# A minibinder against an AraC/XylS-type protein from Verrucomicrobiae

The binder covered a surface of this HTH araC/xylS-type domain-containing protein made up of an exposed strand, an adjoining helical face and the C-terminal tail. Every structure and binding effect described here came from computation rather than experiment.

Target: MGRKATDPIGKELFMIVLRNGIAFFDSSKRVQYPQNLVELSFKCSYKVSEVSRELGISSRQLERMFHAALGLTPKAWMREQRMVRARQLIREGCSLKSIALLLGFKRYSHFNTEIQAYYGMSPTRLVSSEKSLCFDSERQFA

Starting binder: MNEAEREIFDRLKSELLRDARAYREESGPEDQDEAVLVFSDGNEETPSESNRLLRELMSSQTRFSNFYRRYGSTDPDAVQRKVQEILEEARQ

Here is the predicted structure of the unmutated complex.
């Protein structure tokens, strides 16, 4: 965990911290401790406006920081996290309807469309694939 | 894991190794597993080769981590350990 940086005249500094692939937001004044961006995104239902509001910065500033530090827009980055969280929730045994709700989809049809676009299969197929893929994929990289 | 996914893994790992080595060569030896990019509200710092290489490293680390979370493991600890392994390999 890095120390909070300060400006000699008291202006606030913002930071994106990567700790072995895990992204955090930190600042001298806006937050008490570094914020895990994956978990904050989940808490905010993957809405850029809600994340920026929780961090106390403008959406424009968030865009600049993500582009510079992560090479992605906040929207694109959060889409990746949202889709991974879907797999995590499937593994935890959550129903597909509950997953769609937890991930902030207003309609199940939108969730279905996003899963198909990202994974190339329906949510039902993803559930079956996740059981088999989890076992094989982790071993393939060992 | 199919052949296309294996090829992507190899490429993203290679990019991360390259960028980690380049950053260390420019900025000197260090053992921290933490990369920190600092922003001043309303102003950007004057670009430096070290800052450019740091941004490249952070971006390649992000691309690898996203890929590994998608195709490897959804466990955050496993992702962190894999990235740590690669960053350690870059130190050799």
């Amino acid at each position: 965990m890095g120390r909070k940086a300060t400006d000699p005249i008291g202006k606030e500094l913002f930071m994106i911290v990567l700790r072995n692939g895990i992204a955090f937001f930190d600042s001298s004044k806006r937050v008490q401790y570094p914020q895990n961006l994956v978990e904050l995104s989940f808490k905010c239902s993957y809405k850029v406006s809600e994340v920026s509001r929780e961090l106390g910065i403008s959406s424009r500033q968030l865009e600049r920081m993500f582009h510079a530090a992560l090479g992605l827009t906040p929207k694109a980055w959060m889409r990746e996290q949202r889709m991974v969280r879907a797999r995590q929730l499937i593994r935890e045994g959550c129903s597909l309807k509950s997953i769609a709700l937890l991930l902030g989809f207003k309609r199940y049809s939108h969730f279905n469309t996003e899963i198909q676009a990202y994974y190339g299969m329906s949510p039902t197929r993803l559930v079956s694939s996740e059981k088999s893929l989890c076992f094989d994929s982790e071993r393939q990289f060992a | 894991m199919n052949e296309a996914e294996r090829e992507i893994f190899d490429r993203l790992k290679s990019e991360l190794l390259r960028d980690a080595r380049a950053y260390r060569e420019e900025s000197g030896p260090e053992d921290q597993d933490e990369a920190v990019l600092v922003f001043s509200d309303g102003n950007e710092e004057t670009p430096s080769e070290s800052n450019r290489l740091l941004r490249e490293l952070m971006s390649s680390q992000t691309r690898f981590s996203n890929f590994y979370r998608r195709y490897g493991s959804t466990d955050p600890d496993a992702v962190q350990r894999k990235v740590q392994e690669i960053l350690e390999e870059a130190r050799q």

Each mutant was compared with the parent, the best design up to that point. Swaps always refer to binder residues.

## V36L + R69K + R70E

In the parent, V36 lay against target M15 and V17, and R69 against target V84. Both arginines hydrogen-bonded to target R87 through their backbones, and R70 also bonded to the backbone of target Y118.

The swaps were predicted to impair binding severely. L36 and K69 kept their nonpolar contacts, but the bonds to target R87 and Y118 disappeared. Glutamate may have been too short, or wrongly charged, to replace R70.

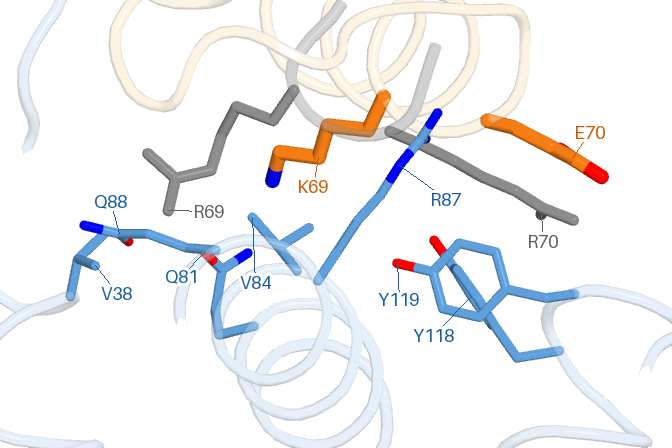
R69K and R70E near target V84, R87 and Y118, with old side chains gray, new ones orange and target residues blue. Dashes in these pictures mark polar contacts in a single prediction; a bond that most other predictions lack is treated as absent in the text.

## S73D + P76H

Loop residue S73 had no steady partner, and P76, in the third helix, only grazed target I22 and Q88.

Predicted binding was greatly impaired. D73 and H76 made only glancing contacts, while binder Q61 lost its hold on target G21. Removing the proline may have unsettled the helix, though neither swap was tested alone.

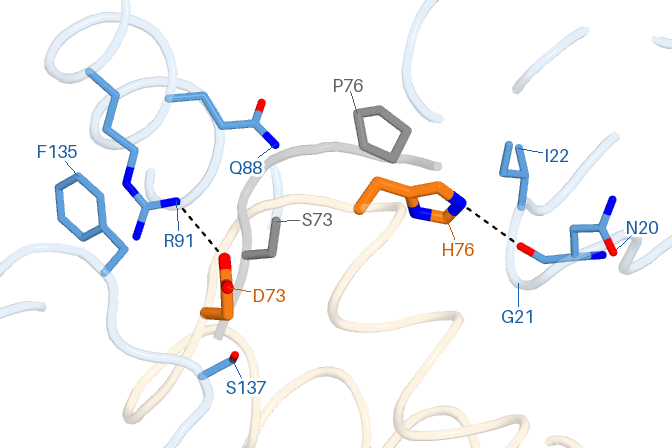
P76H and S73D near target I22, Q88 and R91.

## E44P + R70K + T74V

E44 formed a salt bridge with target R64, and R70 bonded to target R87 and Y118. In the loop, T74 rested against target V84, R87 and Q88.

Binding was predicted to stay about the same, and the parent was retained. K70 and V74 reproduced the old contacts. P44 gave up the salt bridge, which was either dispensable or offset by a new one between binder D41 and target K11.

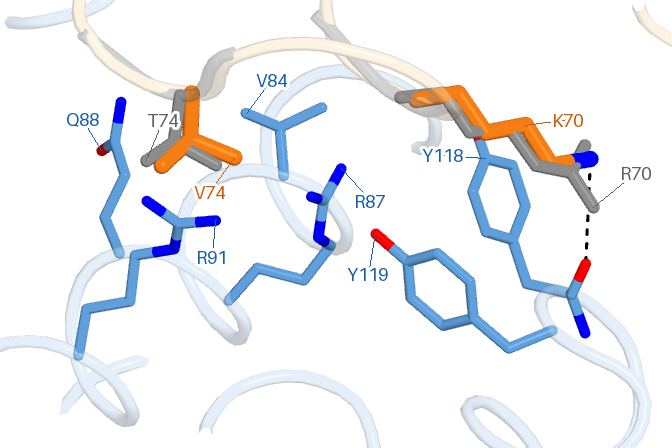
T74V and R70K beside target V84, R87, Q88 and Y118.

## R70K + T74P

R70 reached from the second helix to target R87 and Y118, while T74 touched target V84, R87 and Q88.

This pair was predicted to improve binding and became the parent. K70 added contact with target Y119, P74 traded target V84 for R91, and the backbone of binder G72 gained a bond to target R87. Proline may have stiffened the loop in a useful shape, since R70K had brought no net gain alongside E44P and T74V.

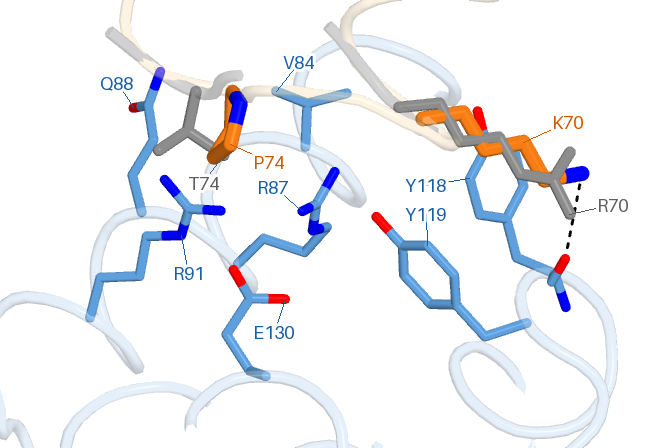
T74P and R70K beside target R87, Q88, R91, Y118 and Y119.

## T62S + P76L

T62, in the second helix, leaned against target L70. P76 lay at the fringe of target I22 and Q88.

The mutant was predicted to impair binding. Lacking threonine's methyl group, S62 only brushed target L70. L76 reached target V38, but binder P74 lost its backbone bond to target Q88. Either looser packing or a shifted loop could have been responsible.

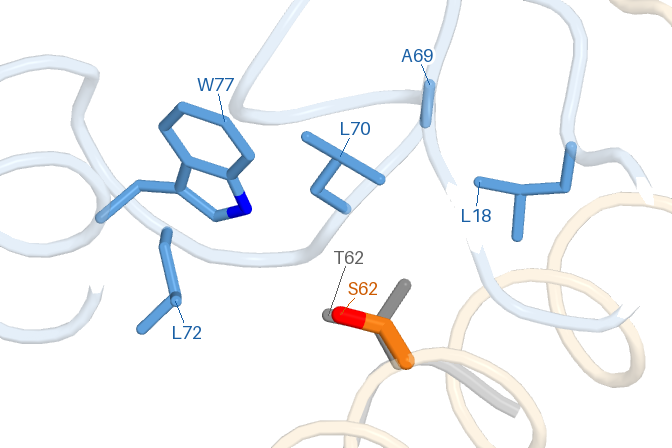
T62S near target L18 and L70.

## A35M + F39L + P74Q

A35 and F39, in the binder's strand, paired with the backbones of target L18 and F14. The F39 ring nestled among target F14, M65 and A68, while P74 touched target R87, Q88 and R91.

Together the swaps sharply impaired predicted binding. Strand pairing survived and M35 added packing against target L18, but the L39 side chain reached only target M65, and Q74 only target R87. Thinner packing at both sites probably outweighed the addition.

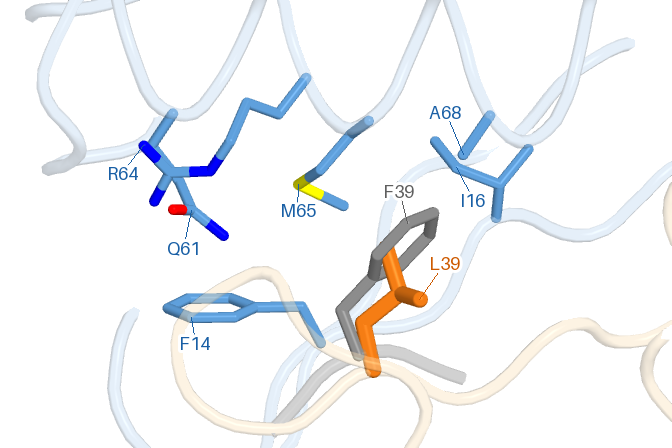
F39L among target F14, M65 and A68.

## L37T + G72E

L37 paired with the backbone of target I16 and covered target A68 and A69. G72 bonded through its backbone to target R87.

Binding was predicted to be heavily impaired. The smaller, more polar T37 lost target A68, plausibly leaving a nonpolar patch underfilled. E72 added a backbone bond to target R91, although replacing glycine may have strained the loop.

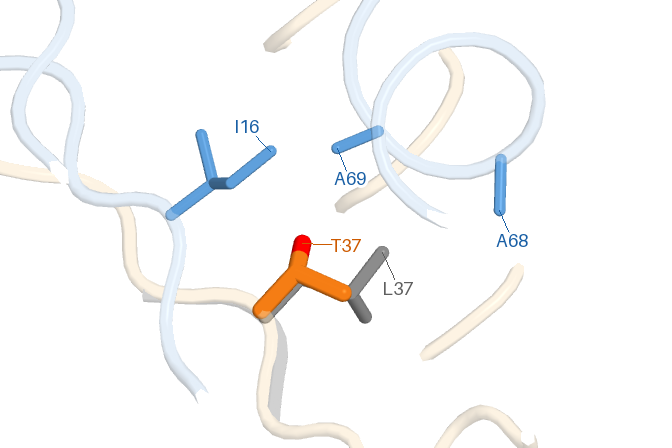
L37T beside target I16, A68 and A69.

## R6K + E34R + K82F

R6 skimmed target Q140, and K82 bonded to the backbone of target F141. On the strand, E34 lay across target V17 and formed a salt bridge with target R19.

The prediction was for badly impaired binding. K6 remained peripheral, and F82 exchanged the bond for packing against target F141. R34 still touched target V17 and R19, but charge reversal presumably turned attraction into repulsion.

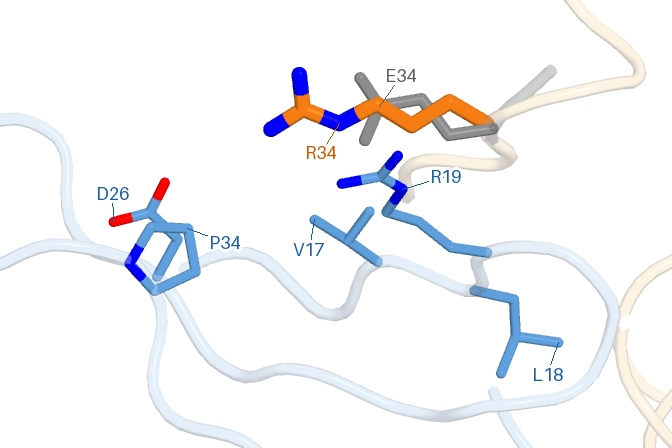
E34R beside target V17 and R19.

## D33E + F39I

D33 sat loosely beside target L18, R19 and N20, while F39 filled the space among target F14, M65 and A68.

These swaps were predicted to impair binding substantially. E33 stayed just as loosely engaged. I39 kept the backbone pairing but, like leucine earlier, packed only against target M65, suggesting that the site needed the breadth of an aromatic ring.

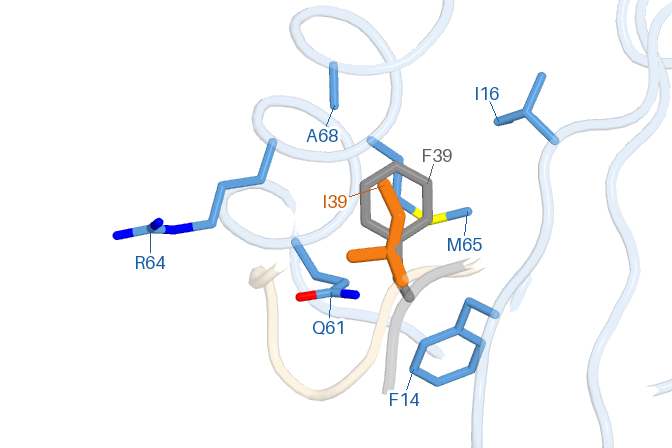
F39I among target F14, M65 and A68.

## E34N + E44K + Q80E

E34 held the salt bridge to target R19, and E44 had no steady partner in this parent. Q80, in the third helix, rested against target N20 and I22.

Predicted binding was impaired. Neutral N34 kept the packing without the salt bridge, and K44 found no partner. E80 formed its own bridge to target R19, which may have partly compensated.

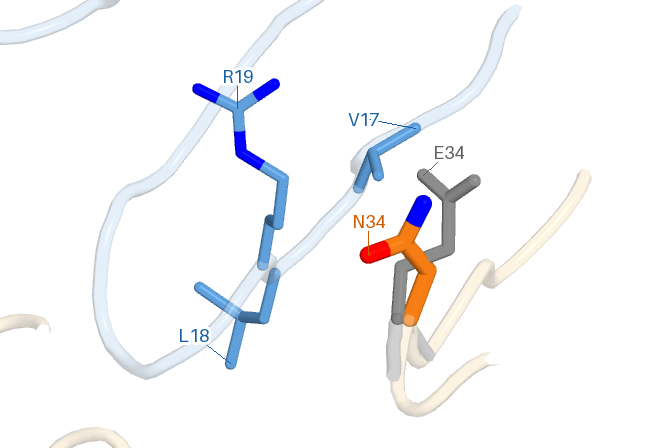
E34N beside target V17 and R19.

## E34P + G72N + V83L

E34 contacted target V17 and R19, the G72 backbone bonded to target R87, and V83 lay against target N20 and G21.

The combination was predicted to impair binding markedly. P34 lost the salt bridge and target V17, N72 lost the backbone bond, and L83 retained only target N20. With all three sites diminished, no single swap could be blamed.

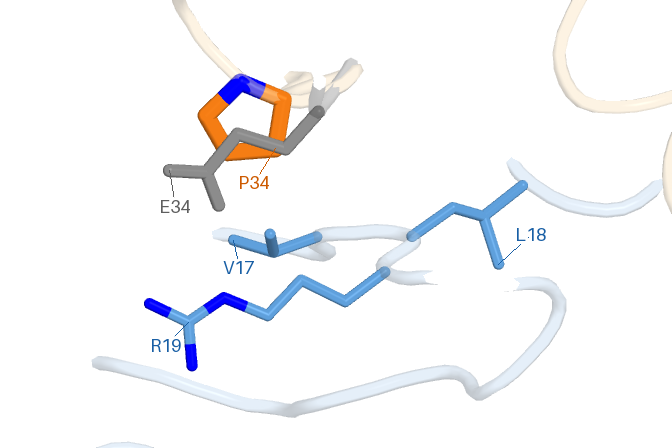
E34P beside target V17 and R19.

## E34L + V36P + M58L

Along the strand, E34 and V36 covered target M15, V17 and R19. M58 reached from the second helix to target I16, L18 and A69.

Modelled binding was drastically impaired. The mutant could not be placed reliably on the target, so its contacts were unknown. Removing the acid while adding a proline, which lacks the amide hydrogen used in sheets, may have undermined the strand.

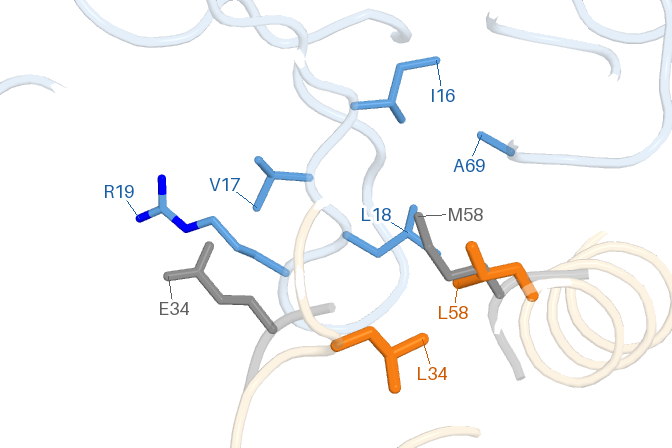
M58L and E34L near target I16, V17, L18, R19 and A69.

## F9L + V38P

F9, in the first helix, met F141 in the target's tail. V38, in the strand, lay against target L13 and M15.

Here the swaps were predicted to impair binding greatly. L9 had no steady partner, P38 made only faint contact, and neighbouring binder F39 lost its packing against target F14. Proline probably distorted the strand, while the tail lost an aromatic partner.

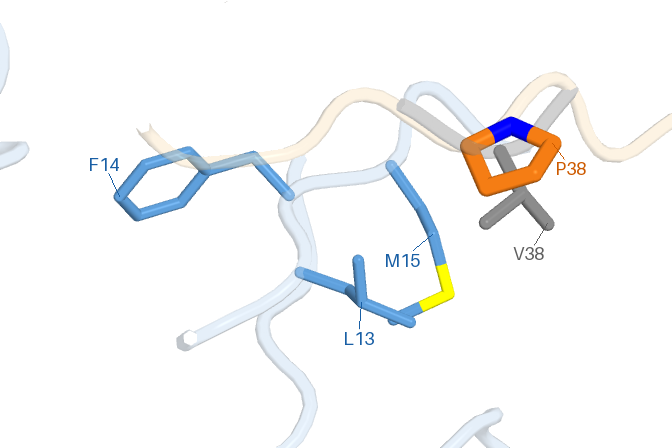
V38P near target L13, F14 and M15.

## S73M + K82I

In this parent, S73 hydrogen-bonded to target E138, and K82 to the backbone of target F141.

Predicted binding was essentially unchanged, and the parent stood. M73 lay against target R91 instead, while I82 made no steady contact. The two bonds to the tail therefore appeared replaceable.

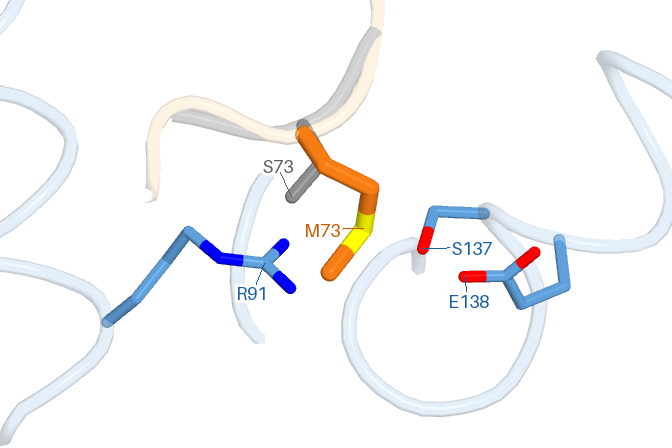
S73M near target R91 and E138.

## M1F + E34I + N43W

M1 touched target Q140 and F141, E34 was bridged to target R19, and loop residue N43 had no steady partner.

The mutant was predicted to impair binding profoundly. No dependable bound arrangement emerged, so contacts could not explain the result. Loss of the charge at position 34 was a plausible contributor, as in the other mutants there.

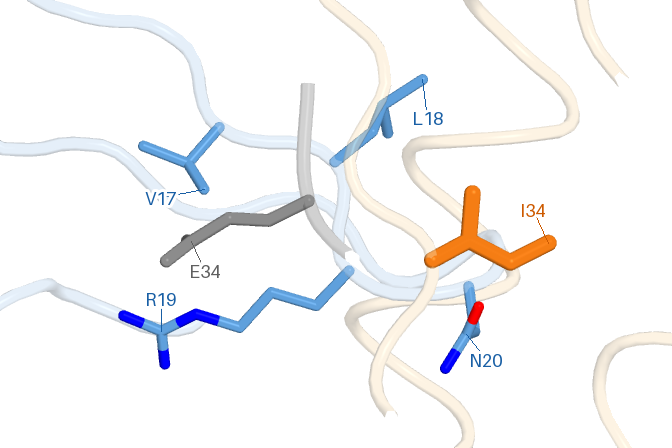
E34I, laid onto the parent's pose, near target V17 and R19.

## Q32L + R55Q + S73D

Loop residue Q32 had no steady partner, R55 rested against target A68, and S73 bonded to target E138.

These swaps were predicted to improve binding and were carried forward. L32 grazed target N20, Q55 kept target A68, and binder D33 regained a backbone bond to target N20. D73 formed a salt bridge with target R91, which it had not done alongside P76H. Prolines at 74 and 76 may now have positioned the acid, though its contribution was not isolated.

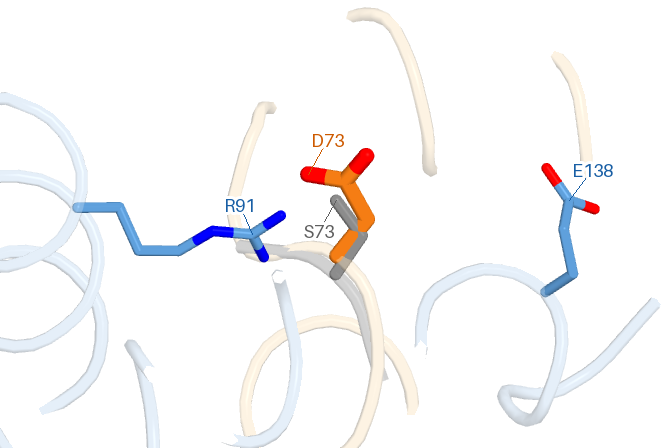
S73D near target R91 and E138.

## The final design

That last mutant was the best overall. It carried Q32L + R55Q + R70K + S73D + T74P and was predicted to bind better than the starting design, with a confidently modelled interface.

Final binder: MNEAEREIFDRLKSELLRDARAYREESGPEDLDEAVLVFSDGNEETPSESNRLLQELMSSQTRFSNFYRKYGDPDPDAVQRKVQEILEEARQ

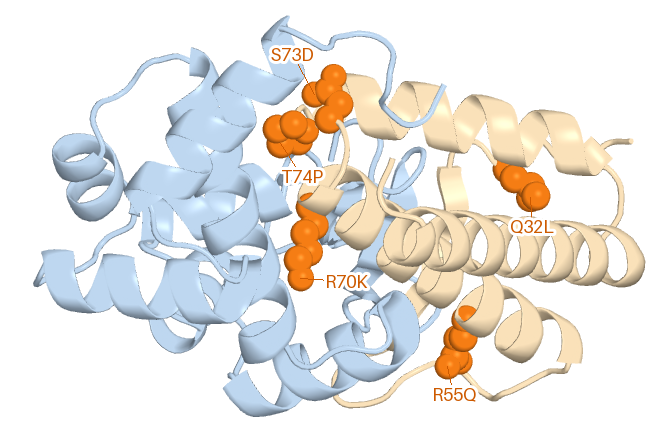
The final complex, with the target pale blue, the binder pale orange and side chains that differ from the start as orange spheres.

## What the target wants

Because swaps always came in groups, preferences at single positions were inferred. The predictions favored an unbroken binder strand paired with the target backbone from F14 to N20. It carried an acid at 34 for target R19, valines at 36 and 38 over target L13, M15 and V17, leucine at 37 over target A68 and A69, and an aromatic ring at 39 among target F14, M65 and A68. Binder M58, T62 and F9 extended the nonpolar cover to target L18, L70 and F141.

On the helical face, the predictions favored a long basic side chain at binder position 70 reaching target Y118, followed by a loop with glycine at 72, aspartate at 73 and proline at 74 against target R87, Q88 and R91. Binder positions 44 and 82 appeared more tolerant.

The predictions argued against removing the acid at 34, putting proline in the strand, shrinking the side chains at 37 or 39, placing an acid at 70, and replacing binder G72 or P76.